A tyrosine on an exposed β-strand, with an isoleucine close by on the same face, marked the site on this HutD family protein from Saprolegniaceae. The binding partner was a 67-residue minibinder. All structures and binding effects described here were predicted by computation, and none was measured in a laboratory.

Target sequence: MPEWQHAAFDDIEPTPWKNGGGETRQLVAWPSPDEWRVRVSIADVTQDGPFSAFDGIRRWFTVLSGDGVRLFDDVDIRVGDKLFEFDGGLAPPCVLLGSAVRDFNVMFREDDKAGRMQVTNAQATNSLYAIGARFVGLYSVDGGSMVVNGMESIKVAPMSLVWAEDASVELTFVANGHSAAYWLHLE

Starting binder: MDDAAMTPDERAAYDELVAAIEEHGEVDPEHILRRLQQLPAAERPQVLRRLARFLRRHPGRLIIILA

In silico complex, binder last:
């Protein structure tokens, strides 16, 4: 049985941006904050401005609340849209399409020894089998329960991430609502 | 000790899946999914752990199966 870690949104202090245009909550930096390969964060954004560039990073992005953003001058992303996967080395312009947004970010450091990292819709596919996963996690806006191996149930708080490393398990997510939820998995 | 012997049903599932992987030279996620779902939930974890051990000896074949 892997050891499950919990990153509850309400327990995490946001870090304001220097320009005053938003703040970020880091849910996880795995395997460690100083040497992360997988980073998951939530940002509250009140101003237009380009994304930071992160060379060698694969990035997944979506909007959890607000009226959406426009990236790259022509890619609109609104609540309910598919995750937008892009090269983190790009620094796209980002324009708010209306009100302030809350967004969800996953970053993965690609290198010669990188495994395959994926972020998939846990509402559309609510079960998975992990067979030797280096990292596996569930993020959920509404929270719910994660059933492990058909036996143990783990409570998932709203806006929170549960995760483990070195996992070979069957997971089933039982959602409290219909808002976004994502599986994060590194082979 | 996590090296407990597999039950007959666990062994049968593991052997079937490994034989298919060795015969076809590739992993079939749908076959793994269907076969694991034929097992009682309590027997699946041991098969998953043993498959993970087998696949480590075959780099590039570690698996996440979405169901």
């Amino acid at each position: 049985m892997p050891e499950w870690q919990h990153a509850a949104f309400d327990d995490i202090e946001p870090t304001p941006w220097k320009n005053g245009g938003g703040e970020t909550r880091q849910l996880v930096a795995w395997p460690s904050p100083d040497e992360w390969r997988v980073r998951v964060s939530i940002a509250d954004v009140t101003q237009d401005g380009p994304f930071s560039a992160f060379d060698g990073i694969r990035r997944w992005f979506t909007v959890l609340s607000g009226d959406g953003v426009r990236l790259f001058d022509d890619v609109d992303i609104r609540v309910g849209d598919k995750l937008f996967e892009f090269d983190g080395g790009l620094a796209p312009p980002c324009v708010l399409l209306g009100s302030a947004v809350r967004d969800f970010n996953v970053m993965f450091r690609e290198d010669d020894k990188a495994g395959r990292m994926q972020v998939t819709n846990a509402q559309a596919t609510n079960s998975l089998y992990a067979i030797g996963a280096r990292f596996v996690g569930l993020y959920s806006v509404d929270g719910g329960s994660m059933v492990v191996n058909g036996m143990e149930s783990i409570k998932v708080a709203p806006m929170s991430l549960v995760w483990a490393e070195d996992a070979s398990v069957e997971l089933t997510f039982v959602a409290n609502g219909h808002s976004a939820a994502y599986w994060l998995h590194l082979e | 000790m996590d090296d407990a012997a597999m039950t007959p049903d666990e062994r049968a599932a593991y052997d079937e899946l490994v034989a298919a992987i060795e015969e076809h030279g590739e992993v079939d996620p749908e076959h793994i999914l269907r076969r694991l779902q034929q097992l009682p939930a309590a027997e699946r974890p041991q098969v998953l752990r043993r498959l993970a051990r087998f696949l480590r000896r075959h780099p590039g074949r570690l698996i996440i199966i979405l169901a």

In the starting model, binder residues 63 to 67 ran alongside the target strand, making backbone hydrogen bonds to its I131, Y129 and S127. The binder's second and third helices covered the side chains of Y129 and I131. Each design was compared with its parent, the best sequence up to that point.

The substitution Q37H, in the binder's second helix, was predicted to be damaging. Glutamine had only grazed the target's Y129, whereas histidine packed against it and formed a hydrogen bond. These added contacts did not explain the result.

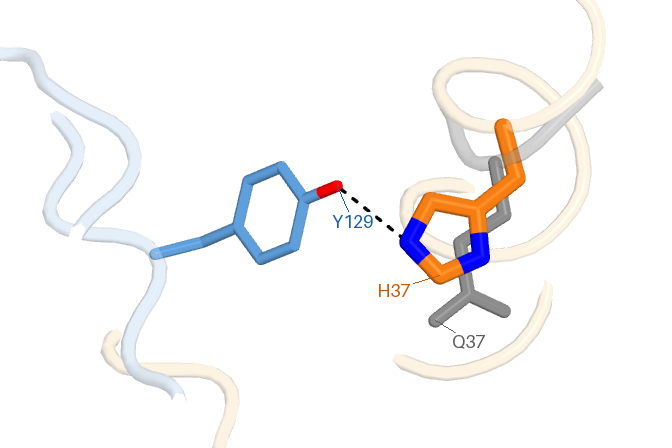
Q37H beside target Y129, with the old side chain in gray, the new one in orange and target residues in blue. These views use one predicted model apiece and draw its polar contacts as dashes; the discussion ignores those that don't recur across predictions.

L51V, in the third helix, was strongly disfavored by the calculation. Leucine had rested on the target's I131, and with valine no reliable complex emerged. A shorter side chain, branched at the β-carbon, may have reached I131 poorly and suited the helix less well.

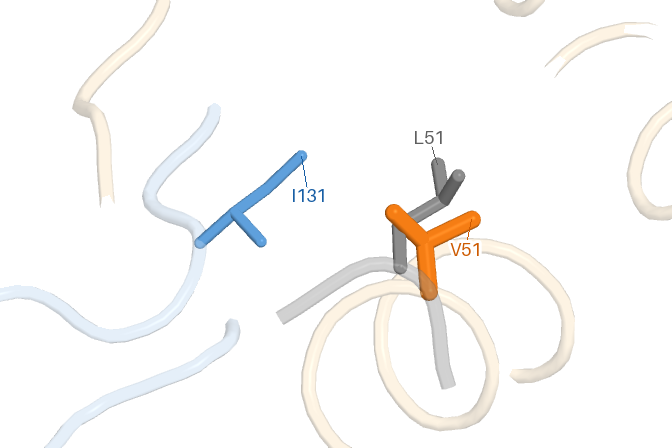
L51V and target I131.

In the binder's strand, L66K was predicted to be damaging. The leucine had lain against the target's T120 and L128, while the lysine design could not be placed with confidence. A charged group was probably a poor cover for this largely nonpolar patch.

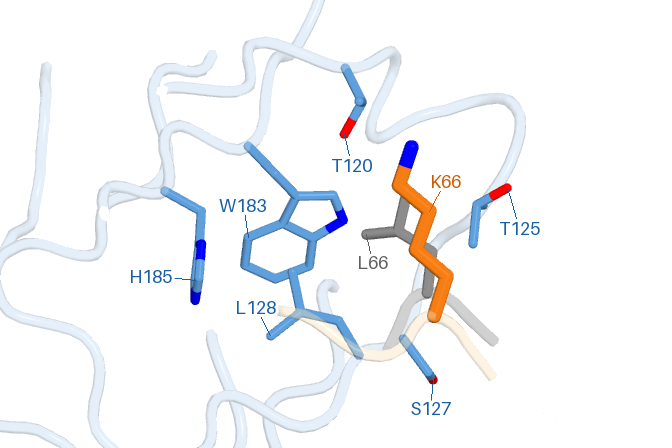
L66K with target T120, L128 and nearby residues.

The calculation disfavored L51I, though less severely than valine. Leucine's contact with the target's I131 again gave way to an uncertain binding mode. Since isoleucine matches leucine in size and hydrophobicity, shape seemed to matter, with β-branching the feature common to both replacements.

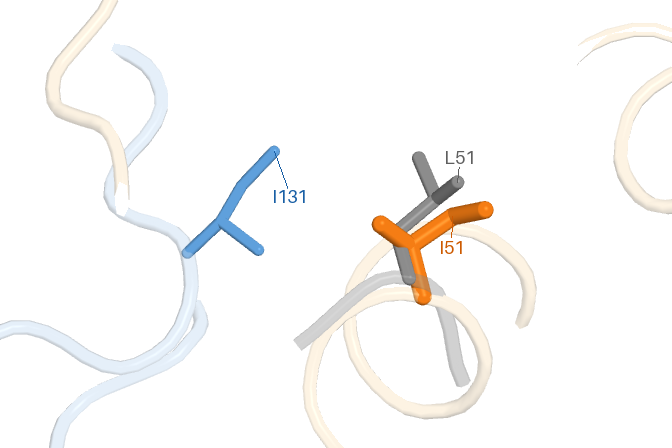
L51I and target I131.

L36H, in the second helix, was predicted to be severely damaging. Leucine had packed on the target's Y129, and the histidine design found no dependable orientation. A flat, polar imidazole presumably could not replace an aliphatic group against the tyrosine ring.

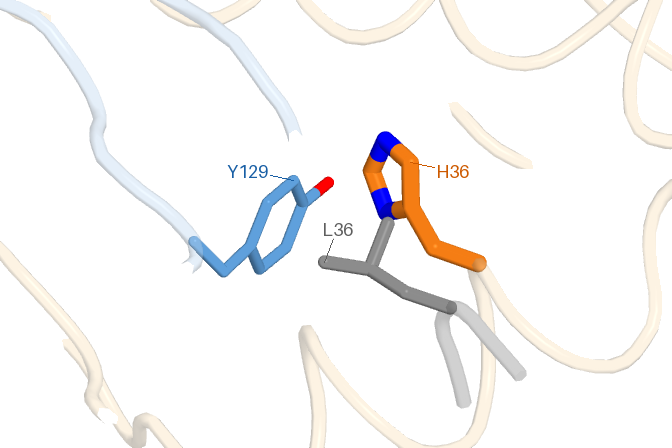
L36H and target Y129.

A41F, in the third helix, was predicted to be tolerated, with no clear gain or loss. Alanine had scarcely reached the target's N149; phenylalanine lay across N149, G150 and E170, and binder I64 gained contact with target L128. Covering this polar rim apparently added little, and the parent was kept.

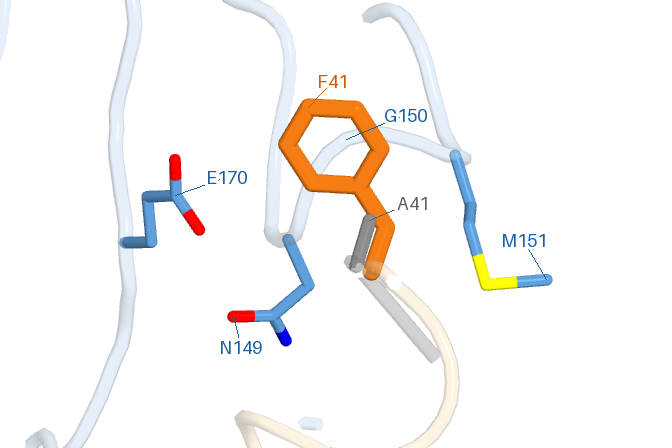
A41F with target N149, G150, M151 and E170.

The calculation weighed heavily against R44S, in the same helix. Arginine had formed a salt bridge with the target's E170, and the serine design had no trustworthy placement. Serine has neither the length nor the charge for that pairing, which suggested that the bridge helped position the helix.

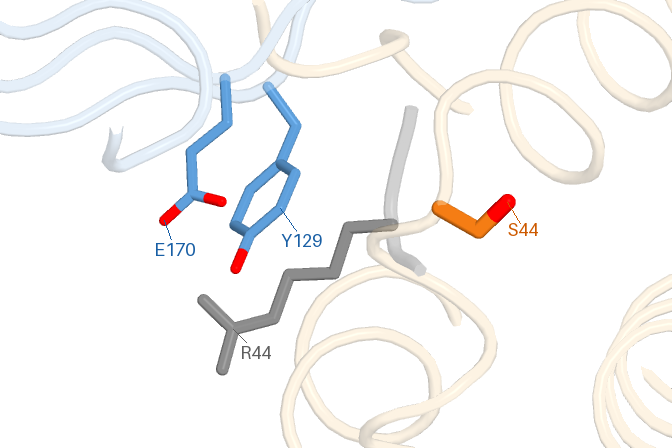
R44S near target Y129 and E170, with the variant laid onto the parent's pose.

I65T, in the middle of the binder's strand, was predicted to be very damaging. Isoleucine had made a backbone hydrogen bond to the target's Y129, but with threonine the complex was uncertain. Threonine keeps both the backbone groups and the β-branch, so the likely cost was the loss of nonpolar bulk that supported the strand.

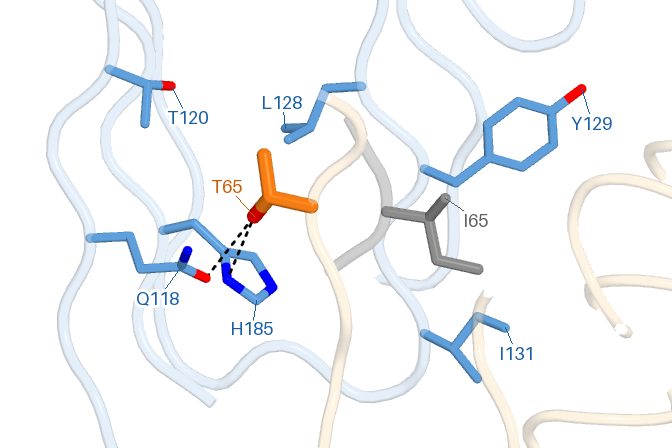
I65T with target L128, Y129, I131 and nearby residues.

At the binder's C-terminus, A67V was predicted to be neutral. Valine preserved the backbone hydrogen bond to the target's S127 and added packing on S127, L128 and Y129. There seemed to be room for a larger group, but the substitution was not carried forward.

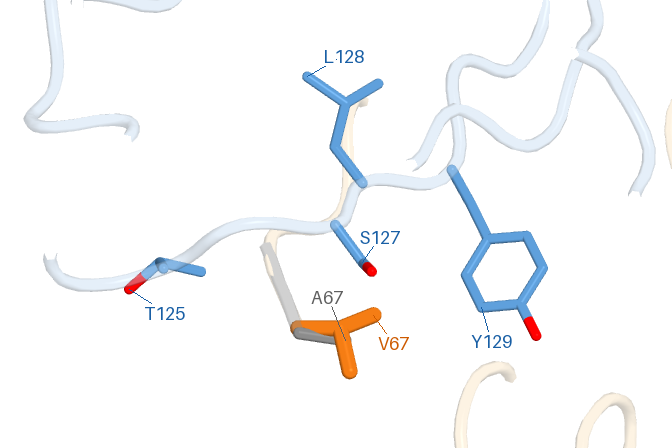
A67V with target T125, S127, L128 and Y129.

L48T, in the third helix, was disfavored by the calculation. Leucine had spanned the target's Y129, I131, S168 and V169, whereas threonine reached only Y129 and I131. Elsewhere, binder I32 lost touch with I131, R61 bonded to the backbone of target G132, and L62 gained packing and a backbone hydrogen bond with I131. These gains apparently could not offset a smaller, more polar residue at the center of the interface.

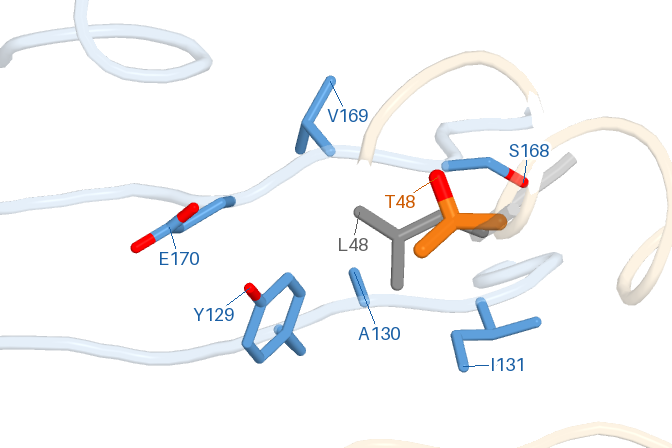
L48T with target Y129, I131, S168, V169 and nearby residues.

A52G, one helical turn further on, was predicted to be advantageous. Alanine had packed on the target's I131; glycine only brushed I131, G132 and S168, and binder I32 also drew away from I131. Removing the methyl group may have let the helix settle differently, although the contacts offered no clear reason for the gain. This design became the parent.

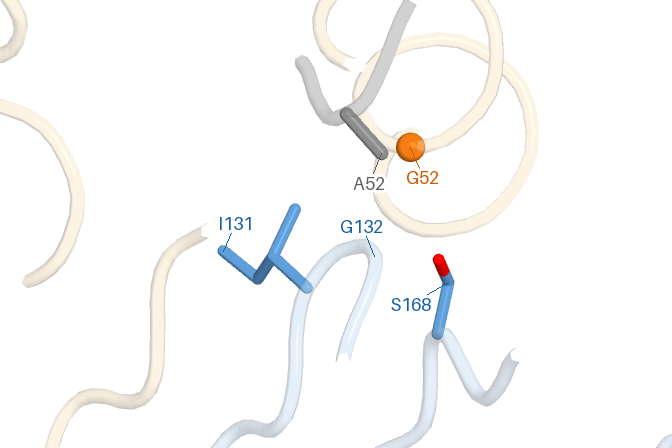
A52G with target I131, G132 and S168.

The calculation favored L62Q, in the loop leading into the binder's strand. In the new parent, leucine packed on the target's I131 and shared a backbone hydrogen bond with it. Glutamine gave up both and lay against the target's E187, where a polar amide was plausibly more at home. The substitution was carried forward alongside A52G.

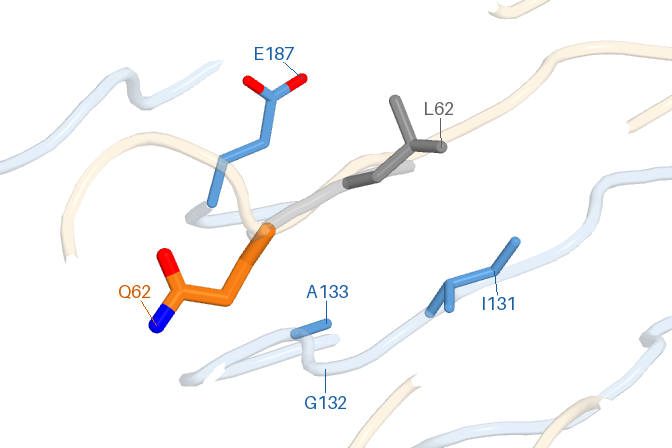
L62Q with target I131, G132, A133 and E187.

I65D was strongly disfavored by the calculation. The backbone hydrogen bond to the target's Y129 disappeared, and aspartate instead formed a salt bridge with target R116. Binder L48 also left target E170 and made a backbone hydrogen bond to S168, suggesting a shifted complex. As with threonine, a polar residue here seemed unable to sustain the strand pairing.

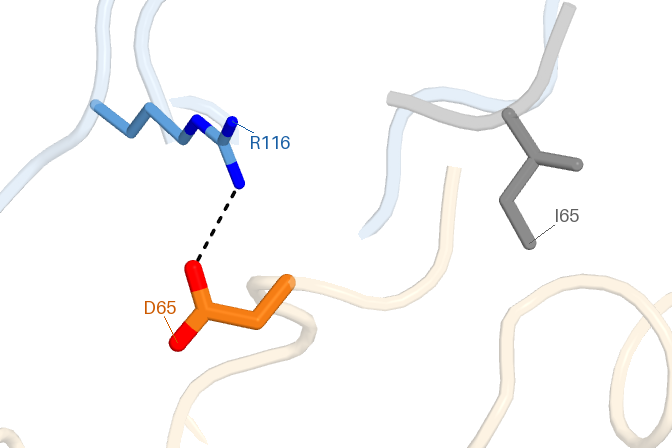
I65D and target R116, with the parent laid onto the new pose.

I64L was predicted to be tolerated, leaving the design about level with the parent. Isoleucine had packed on the target's A130 and H185, while leucine only skimmed Y129 and H185. Close packing thus appeared less critical at this strand position, and isoleucine was retained.

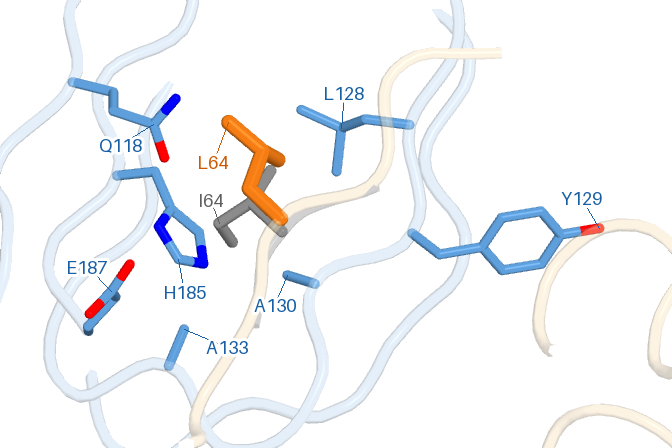
I64L with target Y129, A130, H185 and nearby residues.

R56K and A67I, made together, were predicted to be advantageous. In the third helix, lysine kept arginine's salt bridge with the target's D166 and also packed against it. At the C-terminus, isoleucine kept the backbone hydrogen bond to target S127 and extended the packing from S127 and Y129 to L128. Binder I64 gained a backbone hydrogen bond to E187, and I65 now packed on Y129. Neither substitution was tested alone, so the credit could not be divided, and both entered the parent.

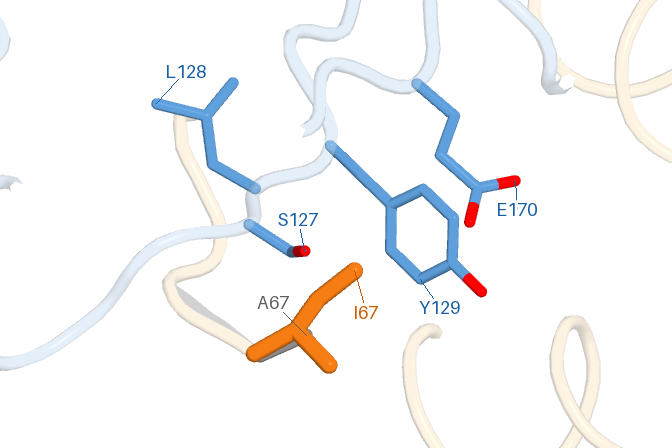
A67I with target S127, L128, Y129 and E170.

L66Q was predicted to be damaging. Leucine had covered the target's T120 and L128; glutamine hydrogen-bonded to T120 and packed on T120 and T125, but left L128. Together with the lysine result, this suggested that nonpolar contact with L128 was worth more than a polar interaction nearby.

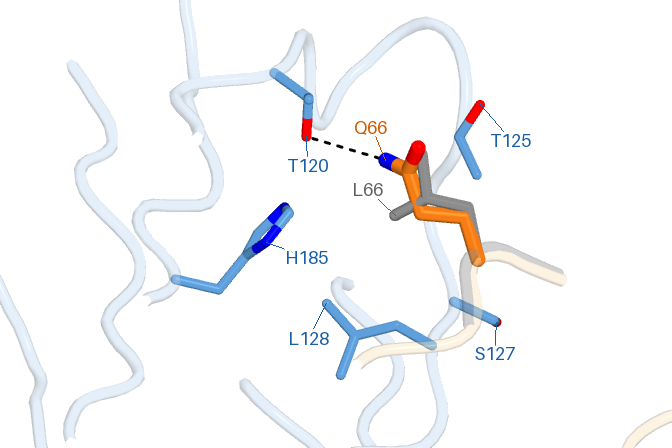
L66Q with target T120, T125, L128 and nearby residues.

The best design overall carried A52G, R56K, L62Q and A67I. The calculation favored it by a wide margin over the starting binder and modelled its interface with confidence.

Final binder: MDDAAMTPDERAAYDELVAAIEEHGEVDPEHILRRLQQLPAAERPQVLRRLGRFLKRHPGRQIIILI

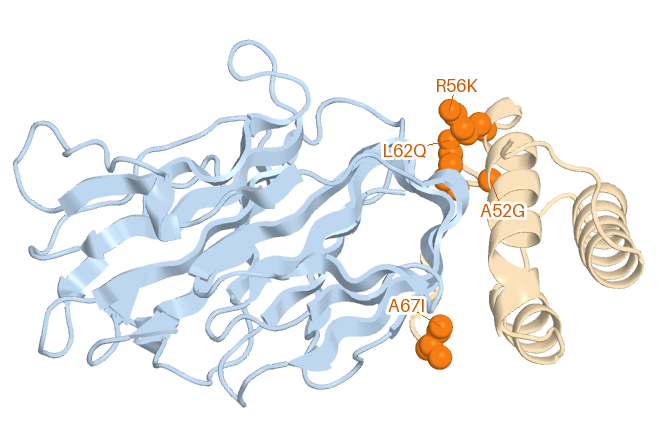
The final complex, with the target in pale blue, the binder in pale orange and side chains that differ from the start as orange spheres.

For this target, the predictions favored a binder strand paired through its backbone with S127, Y129 and I131, together with a hydrophobic cover over Y129 and I131. In the binder, that meant leucine at 36, 48 and 51, isoleucine at 65, and leucine at 66 against the target's T120 and L128. Arginine at 44 paired with the target's E170, and a basic residue at 56 faced D166. Glycine at 52 and glutamine at 62 were preferred, as was isoleucine at 67 in combination with lysine at 56, while positions 41 and 64 accepted the hydrophobic alternatives tried. The predictions argued against polar or charged residues at 36, 48, 65 and 66, β-branching at 51, histidine at 37, and giving up the salt bridge at 44.